# Substitutions in a minibinder for a luciferase-like protein

The target was a luciferase-like domain-containing protein from Actinomycetota.

Target sequence: MSDTATTDPATETDGPSLKPALGRFGVWTGQPVSPEQAVEIEKLGYGTVWVGASPAAELAFVEPILEKTDTLQVATGIVNIWTADAGEVAKSYHRIEKAFPGRFLLGIGVGHPEHTQEYTKPYQALVDYLDALDAAKVPTSRMVIAALGPKVLKLAAQRSAGAHPYLTTPVHTGQARELLGPTVLIAPEHKVVLTNDADRAREIGRETVDFYLGLSNYVNNWKRLGFTDEDLTRPGSDRFIDAVVAHGTPDEIAERLSEHLAAGADHVAIQVLGGSDELLSTLEELAGPLGLTARG

Starting minibinder sequence: MLTEEQKELKKKYREIFDKSIEEHKELMEKTDSIEVVEKAGQALFETNYEAKKELFTEEEQEEMEKKLEEVFKEMFKFIKEKRKKK

In silico complex, binder last:
Amino acid sequence: MSDTATTDPATETDGPSLKPALGRFGVWTGQPVSPEQAVEIEKLGYGTVWVGASPAAELAFVEPILEKTDTLQVATGIVNIWTADAGEVAKSYHRIEKAFPGRFLLGIGVGHPEHTQEYTKPYQALVDYLDALDAAKVPTSRMVIAALGPKVLKLAAQRSAGAHPYLTTPVHTGQARELLGPTVLIAPEHKVVLTNDADRAREIGRETVDFYLGLSNYVNNWKRLGFTDEDLTRPGSDRFIDAVVAHGTPDEIAERLSEHLAAGADHVAIQVLGGSDELLSTLEELAGPLGLTARG
Amino acid sequence: MLTEEQKELKKKYREIFDKSIEEHKELMEKTDSIEVVEKAGQALFETNYEAKKELFTEEEQEEMEKKLEEVFKEMFKFIKEKRKKK
């Protein structure tokens, strides 16, 4: 077996190129954080801010954040392929990338079709959107795809840097890592409530997940992750709520979020529940336990 | 030709799919959150139908796709309306 050449580990490649450099932990919000908040988030050691809830194709929120920060990444989690034209998104991507090389990650996902257009099956619509972005020269290494099931996870691995799952557990992360191999980005979102009061934390968690507990497709997905019918009967068992919403002391929350990393995630995007007033205070309390700053 | 076990699984998945369509429509009446509706739509797309569509004939798949299309069009209207109010 002497034909195996020794390669410098720094030059070895194994599948898709280098993963986006997002840091180990980031912040997910449904509205863009302010540039001032982004500065504080960066100072605390978080690597990425994710903006969800289908931002508009112009992505006008991105440059103000990047202008005020030095290394922070901005990502969409996610742009909805039906509501944000691929051509316009590509223009926005190139505008941002030209001004701030390597600091924007384009997250895309399937939501719902454009009202005025012929319906395309959602999987094919996602493929067509990716083809349009490729034709517009948006690199696959600068994209991530919302993906939960094996078929879309594989598409994310083939056509982007990787997957951005949500409403999952570290069990799903482990399954995704095993399915996709070591070189694909896996960057789940996870919900957090920092409070001294476990009953209050679970109440907030239940309010958040109650809508999804009313949906058979989510309930069945969670059953495949090991939750019983009893766990998933509204309003949800404590066991279920604790698994999908990390709460407790800062150390307990940090441990729960770190379970995704131990299971094979590259990054965890933290969604702080309880409104914008709790965002920075929660992130500050978590930074030490997450290993982002020196404790104390 | 489906086995008896596959026939039972197909029936179960069709019932879950039809129920999920209605649950999603009802959800949009109960929330104002774009995030909630977006995340619900992603799961509806990915999970039970896509994973099990090989159990269904092409005609059945087209019928199910029409139901899915209607829900997705309603979601588009929902998000468009909520963006105007923000």
């Amino acid at each position: 077996m002497s034909d195996t050449a020794t390669t410098d580990p720094a030059t070895e490649t194994d599948g898709p190129s280098l993963k986006p450099a997002l840091g180990r932990f980031g912040v997910w919000t449904g509205q863009p954080v302010s540039p001032e908040q982004a500065v504080e988030i960066e100072k605390l050691g978080y690597g990425t801010v994710w903006v969800g809830a289908s931002p508009a194709a112009e992505l006008a929120f991105v440059e103000p954040i990047l202008e005020k920060t030095d290394t922070l990444q901005v990502a969409t989690g996610i742009v909805n392929i039906w509501t944000a034209d691929a051509g316009e998104v590509a223009k926005s991507y190139h505008r941002i990338e030209k001004a701030f090389p390597g600091r924007f990650l384009l997250g895309i996902g399937v939501g719902h079709p454009e009202h005025t257009q012929e319906y395309t099956k959602p999987y094919q619509a996602l493929v067509d959107y990716l083809d349009a972005l490729d034709a517009a020269k948006v690199p696959t290494s600068r994209m991530v795809i919302a993906a939960l099931g094996p078929k879309v996870l594989k598409l994310a691995a083939q056509r982007s840097a990787g997957a951005h799952p949500y409403l999952t557990t570290p069990v799903h992360t482990g399954q995704a890592r095993e399915l996709l191999g070591p070189t694909v980005l896996i960057a789940p979102e996870h919900k957090v409530v920092l409070t001294n009061d476990a009953d209050r934390a679970r109440e907030i968690g239940r309010e958040t997940v109650d809508f999804y507990l009313g949906l058979s497709n989510y309930v069945n997905n969670w059953k495949r992750l090991g939750f019983t019918d009893e766990d998933l009967t509204r309003p949800g068992s404590d066991r279920f709520i604790d698994a999908v919403v990390a709460h407790g002391t800062p150390d307990e929350i940090a441990e729960r979020l770190s379970e995704h990393l131990a299971a094979g995630a590259d990054h965890v995007a933290i969604q702080v529940l309880g409104g914008s007033d709790e965002l920075l205070s929660t992130l500050e309390e978590l930074a030490g336990p997450l290993g982002l700053t020196a404790r104390g | 030709m489906l086995t008896e076990e596959q026939k039972e699984l197909k029936k179960k998945y069709r019932e879950i799919f039809d129920k999920s369509i209605e649950e999603h429509k009802e959800l949009m009446e109960k929330t104002d959150s774009i995030e909630v509706v977006e995340k619900a739509g992603q799961a509806l797309f990915e999970t039970n139908y896509e994973a099990k569509k090989e159990l269904f004939t092409e005609e059945e798949q087209e019928e199910m796709e029409k139901k899915l299309e209607e829900v997705f069009k309603e979601m588009f209207k929902f998000i468009k309306e909520k963006r105007k109010k923000k």

Nothing was measured in a lab: every structure and outcome here is a computer prediction.

## 1. E38→K, E46→D and F76→K

On the binder's second helix, E38 hydrogen-bonded to target A53 and S54, and E46 to the backbone of target L148 and G149. On its third helix, F76 lay against target T83 and H115. Under these substitutions, predicted affinity fell steeply.

The design could not be placed reliably on the target. Reversing a charge, shortening a side chain or replacing a ring with lysine might each have disturbed the fit. The starting design remained the parent, the best so far and the basis for the next design.

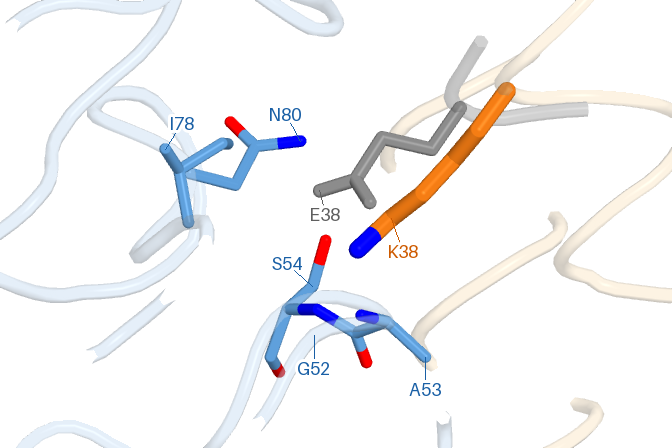
E38→K laid onto the parent's pose near target A53, S54, I78 and N80, with the old side chain gray, the new one orange and target residues blue. In every panel, a dashed line is a polar contact in that particular model; the text counts only contacts that most of the models share.

## 2. E50→S

Binder E50, on helix 2, only grazed target K151. With serine there, the design was predicted to track the parent closely.

S50 made no lasting contact, suggesting that the glutamate had contributed little. The substitution was not kept.

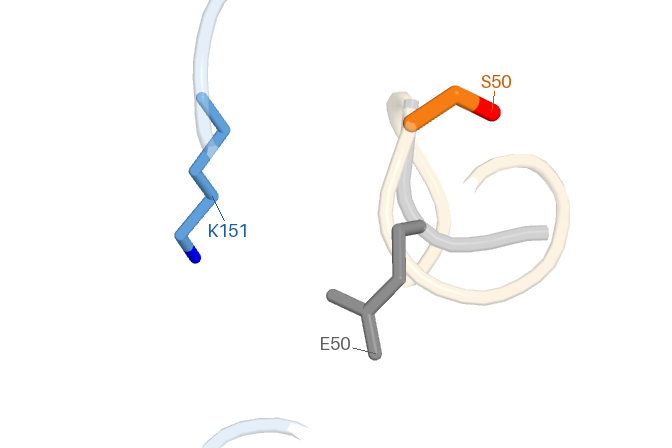
E50→S beside target K151.

## 3. F45→L and E69→K

Binder F45, on helix 2, nestled among target V110, P122, Y123 and V152, while E69, on helix 3, touched target Y119. The pair was expected to leave the complex about as strong as before.

L45 retained only target P122, and K69 met target H112 and Y119. Binder E65 traded its hydrogen bond to target Y119 for a salt bridge with target K121. Gains may have offset losses, and the parent stayed.

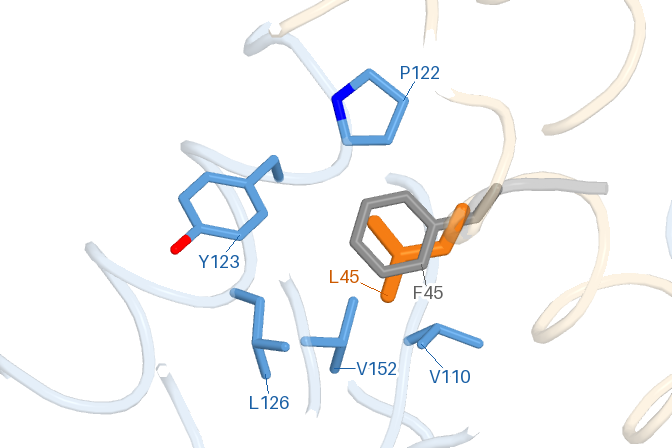
F45→L among target V110, P122, Y123, L126 and V152.

## 4. I34→A

Binder I34, on helix 2, rested on target A53. With alanine in its place, computed affinity moved downward.

No dependable pose emerged. Isoleucine's larger nonpolar side chain may help seat this end of the helix, and it was retained.

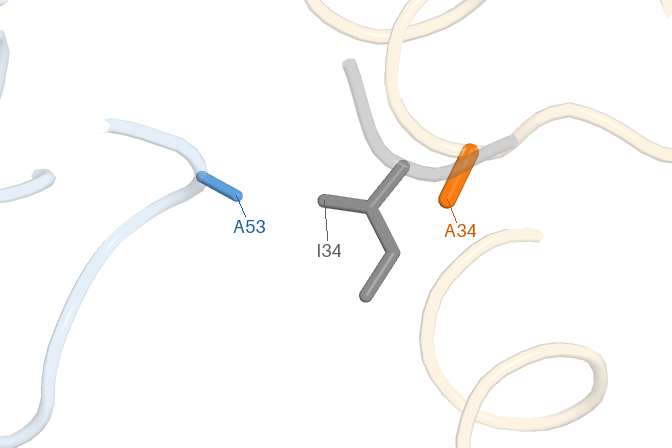
I34→A next to target A53.

## 5. K39→H and E50→D

Binder K39, on helix 2, touched target W28, Y166 and Y212 and formed a salt bridge with target E189, but also sat near the target's positive K191. Binder E50 skimmed target K151. With both substitutions included, the design was predicted to outbind the parent.

H39 still lay against target Y166 and Y212 and added hydrogen bonds with both, while D50 only brushed the target. Histidine, usually neutral, plausibly eased repulsion and suited the tyrosines, although its effect was not isolated. Both substitutions were carried forward.

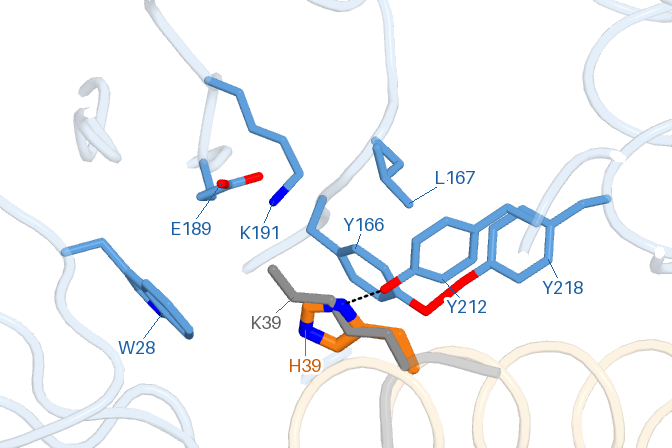
K39→H amid target W28, Y166, E189, K191, Y212 and Y218.

## 6. A43→M

Binder A43, on helix 2, touched target Y218 and shared a backbone hydrogen bond with target N217. Methionine here was expected to strengthen the complex.

M43 stretched across target N217, Y218 and N221. Its long, flexible side chain probably filled space that alanine left open, outweighing contacts lost by binder I34 and E35. This design became the parent.

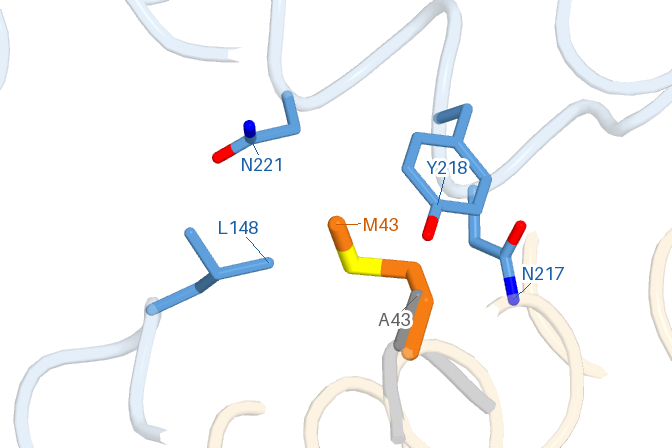
A43→M with target L148, N217, Y218 and N221.

## 7. H39→F, E69→D and F72→Y

Binder H39 hydrogen-bonded to target Y212. On helix 3, E69 touched target Y119, and F72 lay against target V110, P113, Y119 and P122. Under these substitutions, modelled affinity declined.

F39 packed against target W28, L167 and Y212 but lacked the hydrogen bonds with target Y166 and Y212. D69 kept target Y119, and Y72 shifted to target G111 and H112. Either the missing polar contacts or the added hydroxyl could have contributed. None of the three was kept.

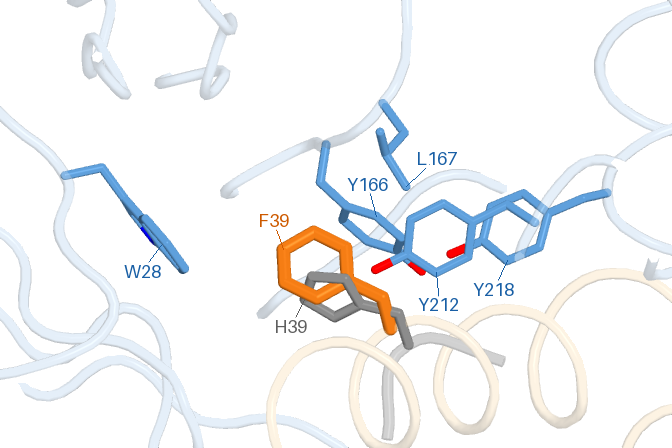
H39→F among target W28, Y166, L167, Y212 and Y218.

## 8. S20→W

Binder S20, on helix 1, hydrogen-bonded to the backbone of target N217. Carrying tryptophan there, the design was predicted to underperform the parent.

W20 still touched target N217 but lost the bond, and binder I16 came away from target N217 and N220. The ring was probably too bulky for such a close approach, so serine stayed.

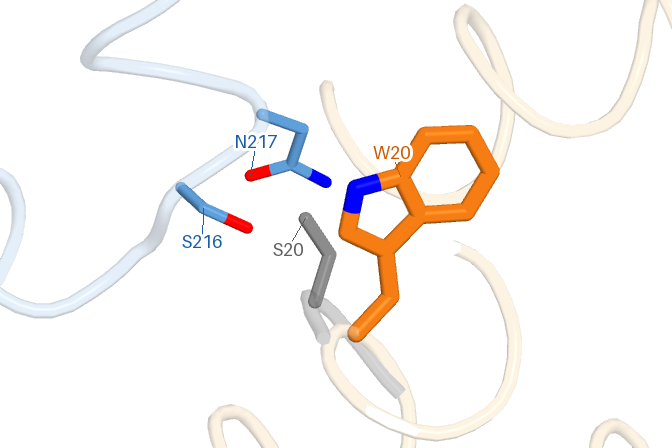
S20→W beside target S216 and N217.

## 9. L27→D

Binder L27, on helix 1, leaned on target F211. Aspartate was expected to weaken the complex greatly.

D27 remained against that ring, where a charged group would likely shed water with little compensation. Hydrogen bonds from binder E38 to target N80 and binder H39 to target Y166 also disappeared. Leucine was retained.

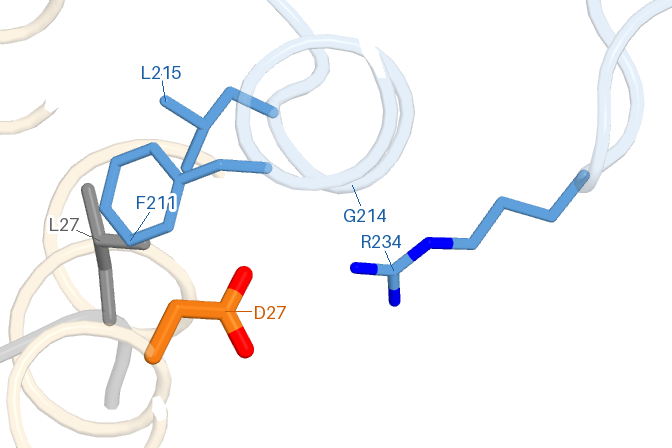
L27→D near target F211, G214, L215 and R234.

## 10. L27→N, E38→T and F76→Y

In the parent, L27 touched target F211, E38 hydrogen-bonded to target S54, N80 and H112, and F76 lay along target P113 through T116. Under this combination, predicted affinity dropped sharply.

N27 and Y76 kept their predecessors' neighbors, while T38 touched target G111 and H112 without the glutamate's hydrogen bonds. A polar residue against target F211 and shorter reach at binder position 38 were both plausible causes. The design was set aside.

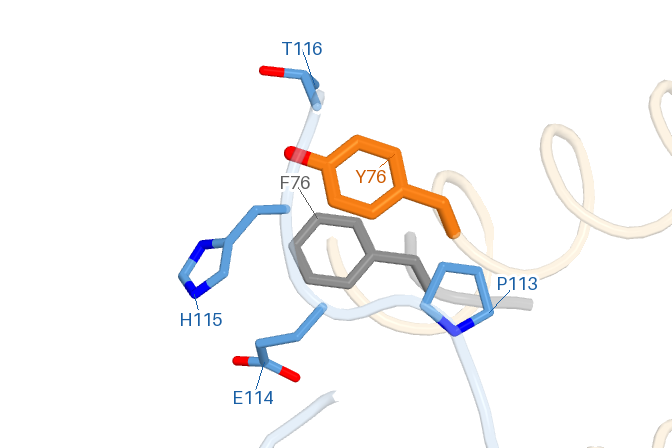
F76→Y along target P113, E114, H115 and T116.

## 11. E65→D and K82→Q

On binder helix 3, E65 touched target K121, while K82 had no persistent partner. With both replaced, the design was predicted to bind more tightly than the parent.

D65 hydrogen-bonded to target Y119 and packed against it and target P122, while Q82 stayed unengaged. The shorter acid may have fitted this loop better, though neither substitution was tried alone. Both passed into the new parent.

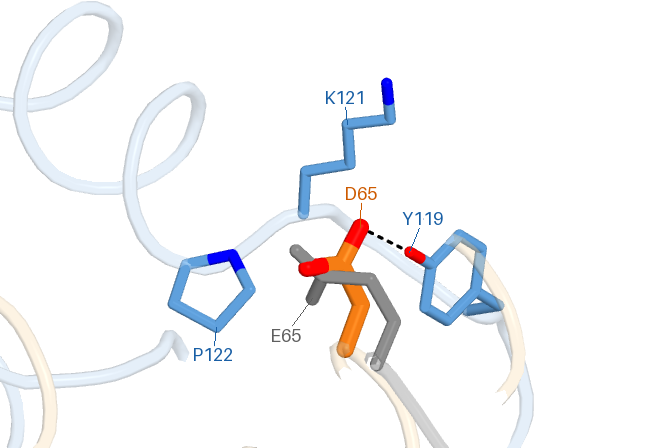
E65→D with target Y119, K121 and P122.

## 12. V36→T, F72→Y and K73→M

Binder V36, on helix 2, sat against target F211 and Y212. On helix 3, F72 touched target W82, G111 and H112, and K73 also met target W82. Together, the substitutions were expected to weaken the complex severely.

T36 kept the same aromatic neighbors, Y72 moved to target P113, Y119 and P122, and M73 had no stable contact. Adding hydroxyls at two nonpolar positions may have been costly, but the effects could not be separated. The parent stayed.

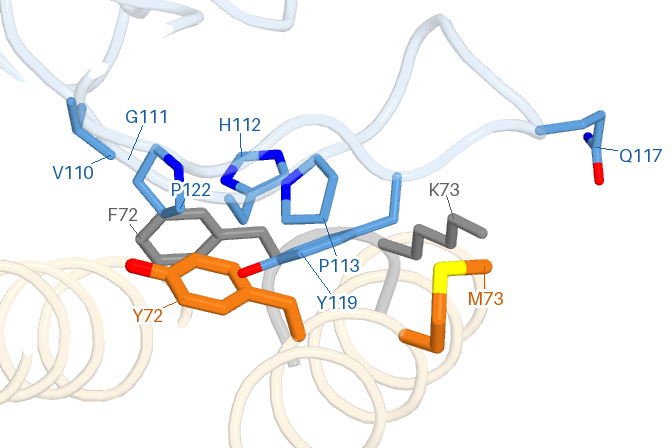
F72→Y and K73→M near target G111, H112, P113, Q117, Y119 and P122.

## 13. I16→L, E69→D and F76→G

Binder I16, on helix 1, touched target S216, N217 and N220. On helix 3, E69 now rested on target H112, and F76 on target W82, T83 and E114. Under these substitutions, computed affinity moved upward.

L16 kept target S216 and N220. D69 hydrogen-bonded to target H112 and the backbone of target T120, and G76 made a backbone hydrogen bond with target W82. Removing the ring may have let helix 3 settle against these loops. E69→D had also appeared in design 7, so any benefit may depend on its companions. All three were carried forward.

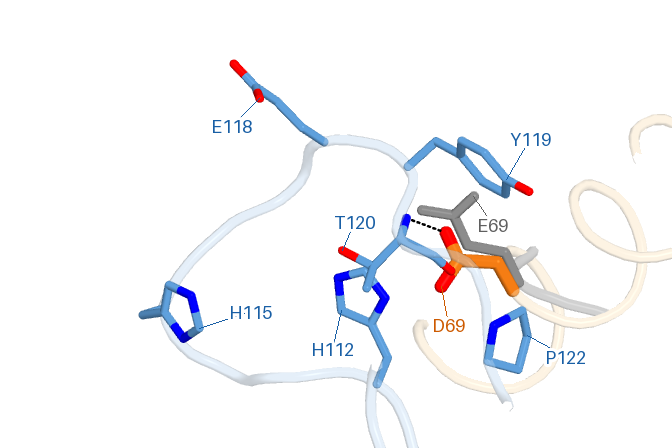
E69→D among target H112, Y119, T120 and P122.

## 14. V36→I and A51→M

Binder V36 lay against target F211 and Y212, while A51, in a binder loop, had no regular contact. With both substitutions included, predicted binding stayed close to the parent's.

I36 touched the same rings, and M51 found no partner. The extra nonpolar bulk seemed tolerated but unhelpful, and neither substitution was adopted.

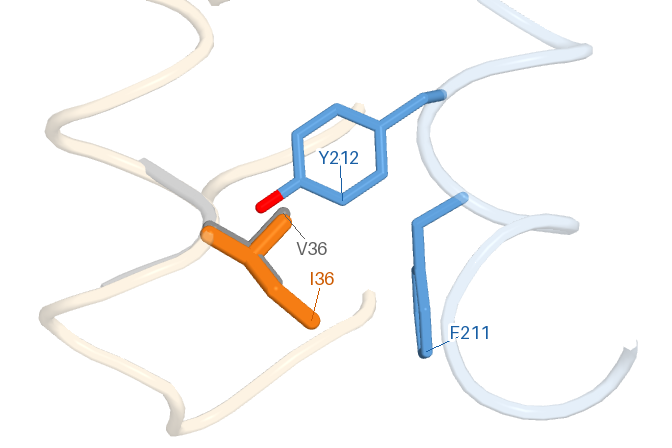
V36→I beside target F211 and Y212.

## 15. F17→L

Binder F17, on helix 1, made no sustained contact with the target. Leucine was expected to leave the complex essentially unchanged.

L17 made none either, which likely explained the indifference. The parent was retained.

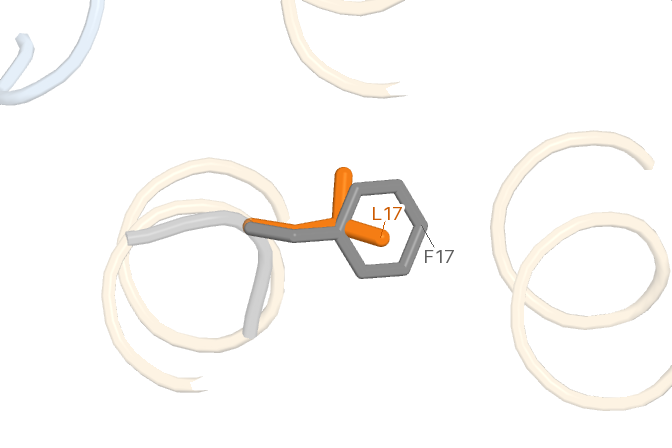
F17→L, with no target residue near enough to show.

## 16. Y49→T

Binder Y49, on helix 2, packed against target Y123 and hydrogen-bonded to its backbone. With threonine there, modelled affinity hardly moved.

T49 touched target Y123, K151 and V152 and formed a backbone hydrogen bond with target K151. One set of contacts apparently stood in for another, and tyrosine stayed.

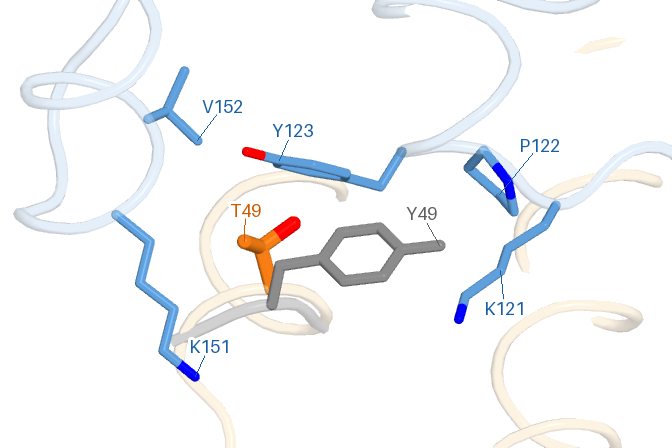
Y49→T near target Y123, K151 and V152.

## 17. A40→W and D65→Y

Binder A40, on helix 2, lightly brushed target Y212, L215 and Y218, while binder D65 lay against target Y119, K121 and P122. With both aromatic residues included, the design was predicted to fall far short of the parent.

W40 met target L215, and Y65 kept the same neighbors. Binder L16 lost target N220, and binder S20 lost its backbone bond with target N217, though another hydrogen bond to that residue formed. Tryptophan may have crowded helix 1, but the tyrosine could also have contributed. Neither was kept.

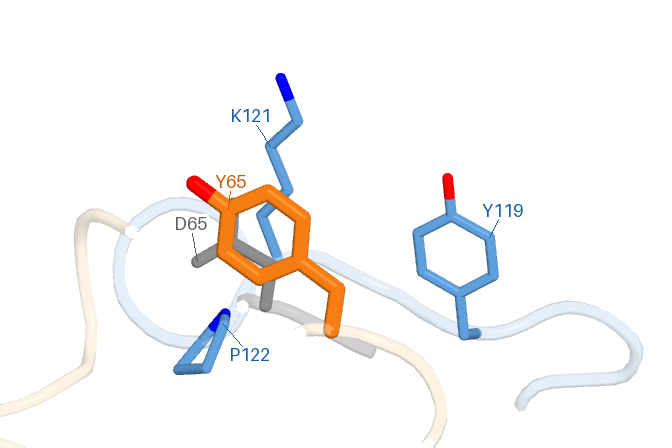
D65→Y against target Y119, K121 and P122.

## What the predictions favor

Design 13 was the best overall, with predicted binding far better than the start. It carried I16→L, K39→H, A43→M, E50→D, E65→D, E69→D, F76→G and K82→Q.

Final sequence: MLTEEQKELKKKYRELFDKSIEEHKELMEKTDSIEVVEHAGQMLFETNYDAKKELFTEEEQEEMDKKLDEVFKEMGKFIKEQRKKK

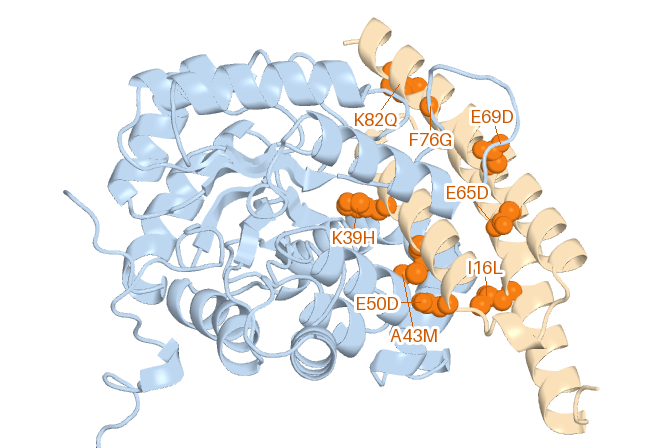
The final complex, with the target pale blue, the binder pale orange and side chains that differ from the start as orange spheres.

The predictions favor nonpolar binder residues along helices 1 and 2: L27 against target F211, I34 against target A53, and valine or isoleucine at 36 against target F211 and Y212. Binder M43, spanning target N217, Y218 and N221, was the only improvement isolated to a single substitution.

They also favor polar side chains of suitable reach: serine at binder position 20, glutamates at 38 and 46, histidine at 39, and aspartates at 65 and 69 facing the target loop around Y119. On helix 3, the best design paired F72 with glycine at 76. Apart from S20, the evidence for these comes from combined substitutions and is less certain.

The clearest things to avoid in the binder are a negative charge at 27, tryptophan's bulk at 20 and trimming 34 to alanine. Hydroxyls at 36 or 72 and a large ring at 40 are also suspect. Positions 17, 49 and 50 appear more forgiving.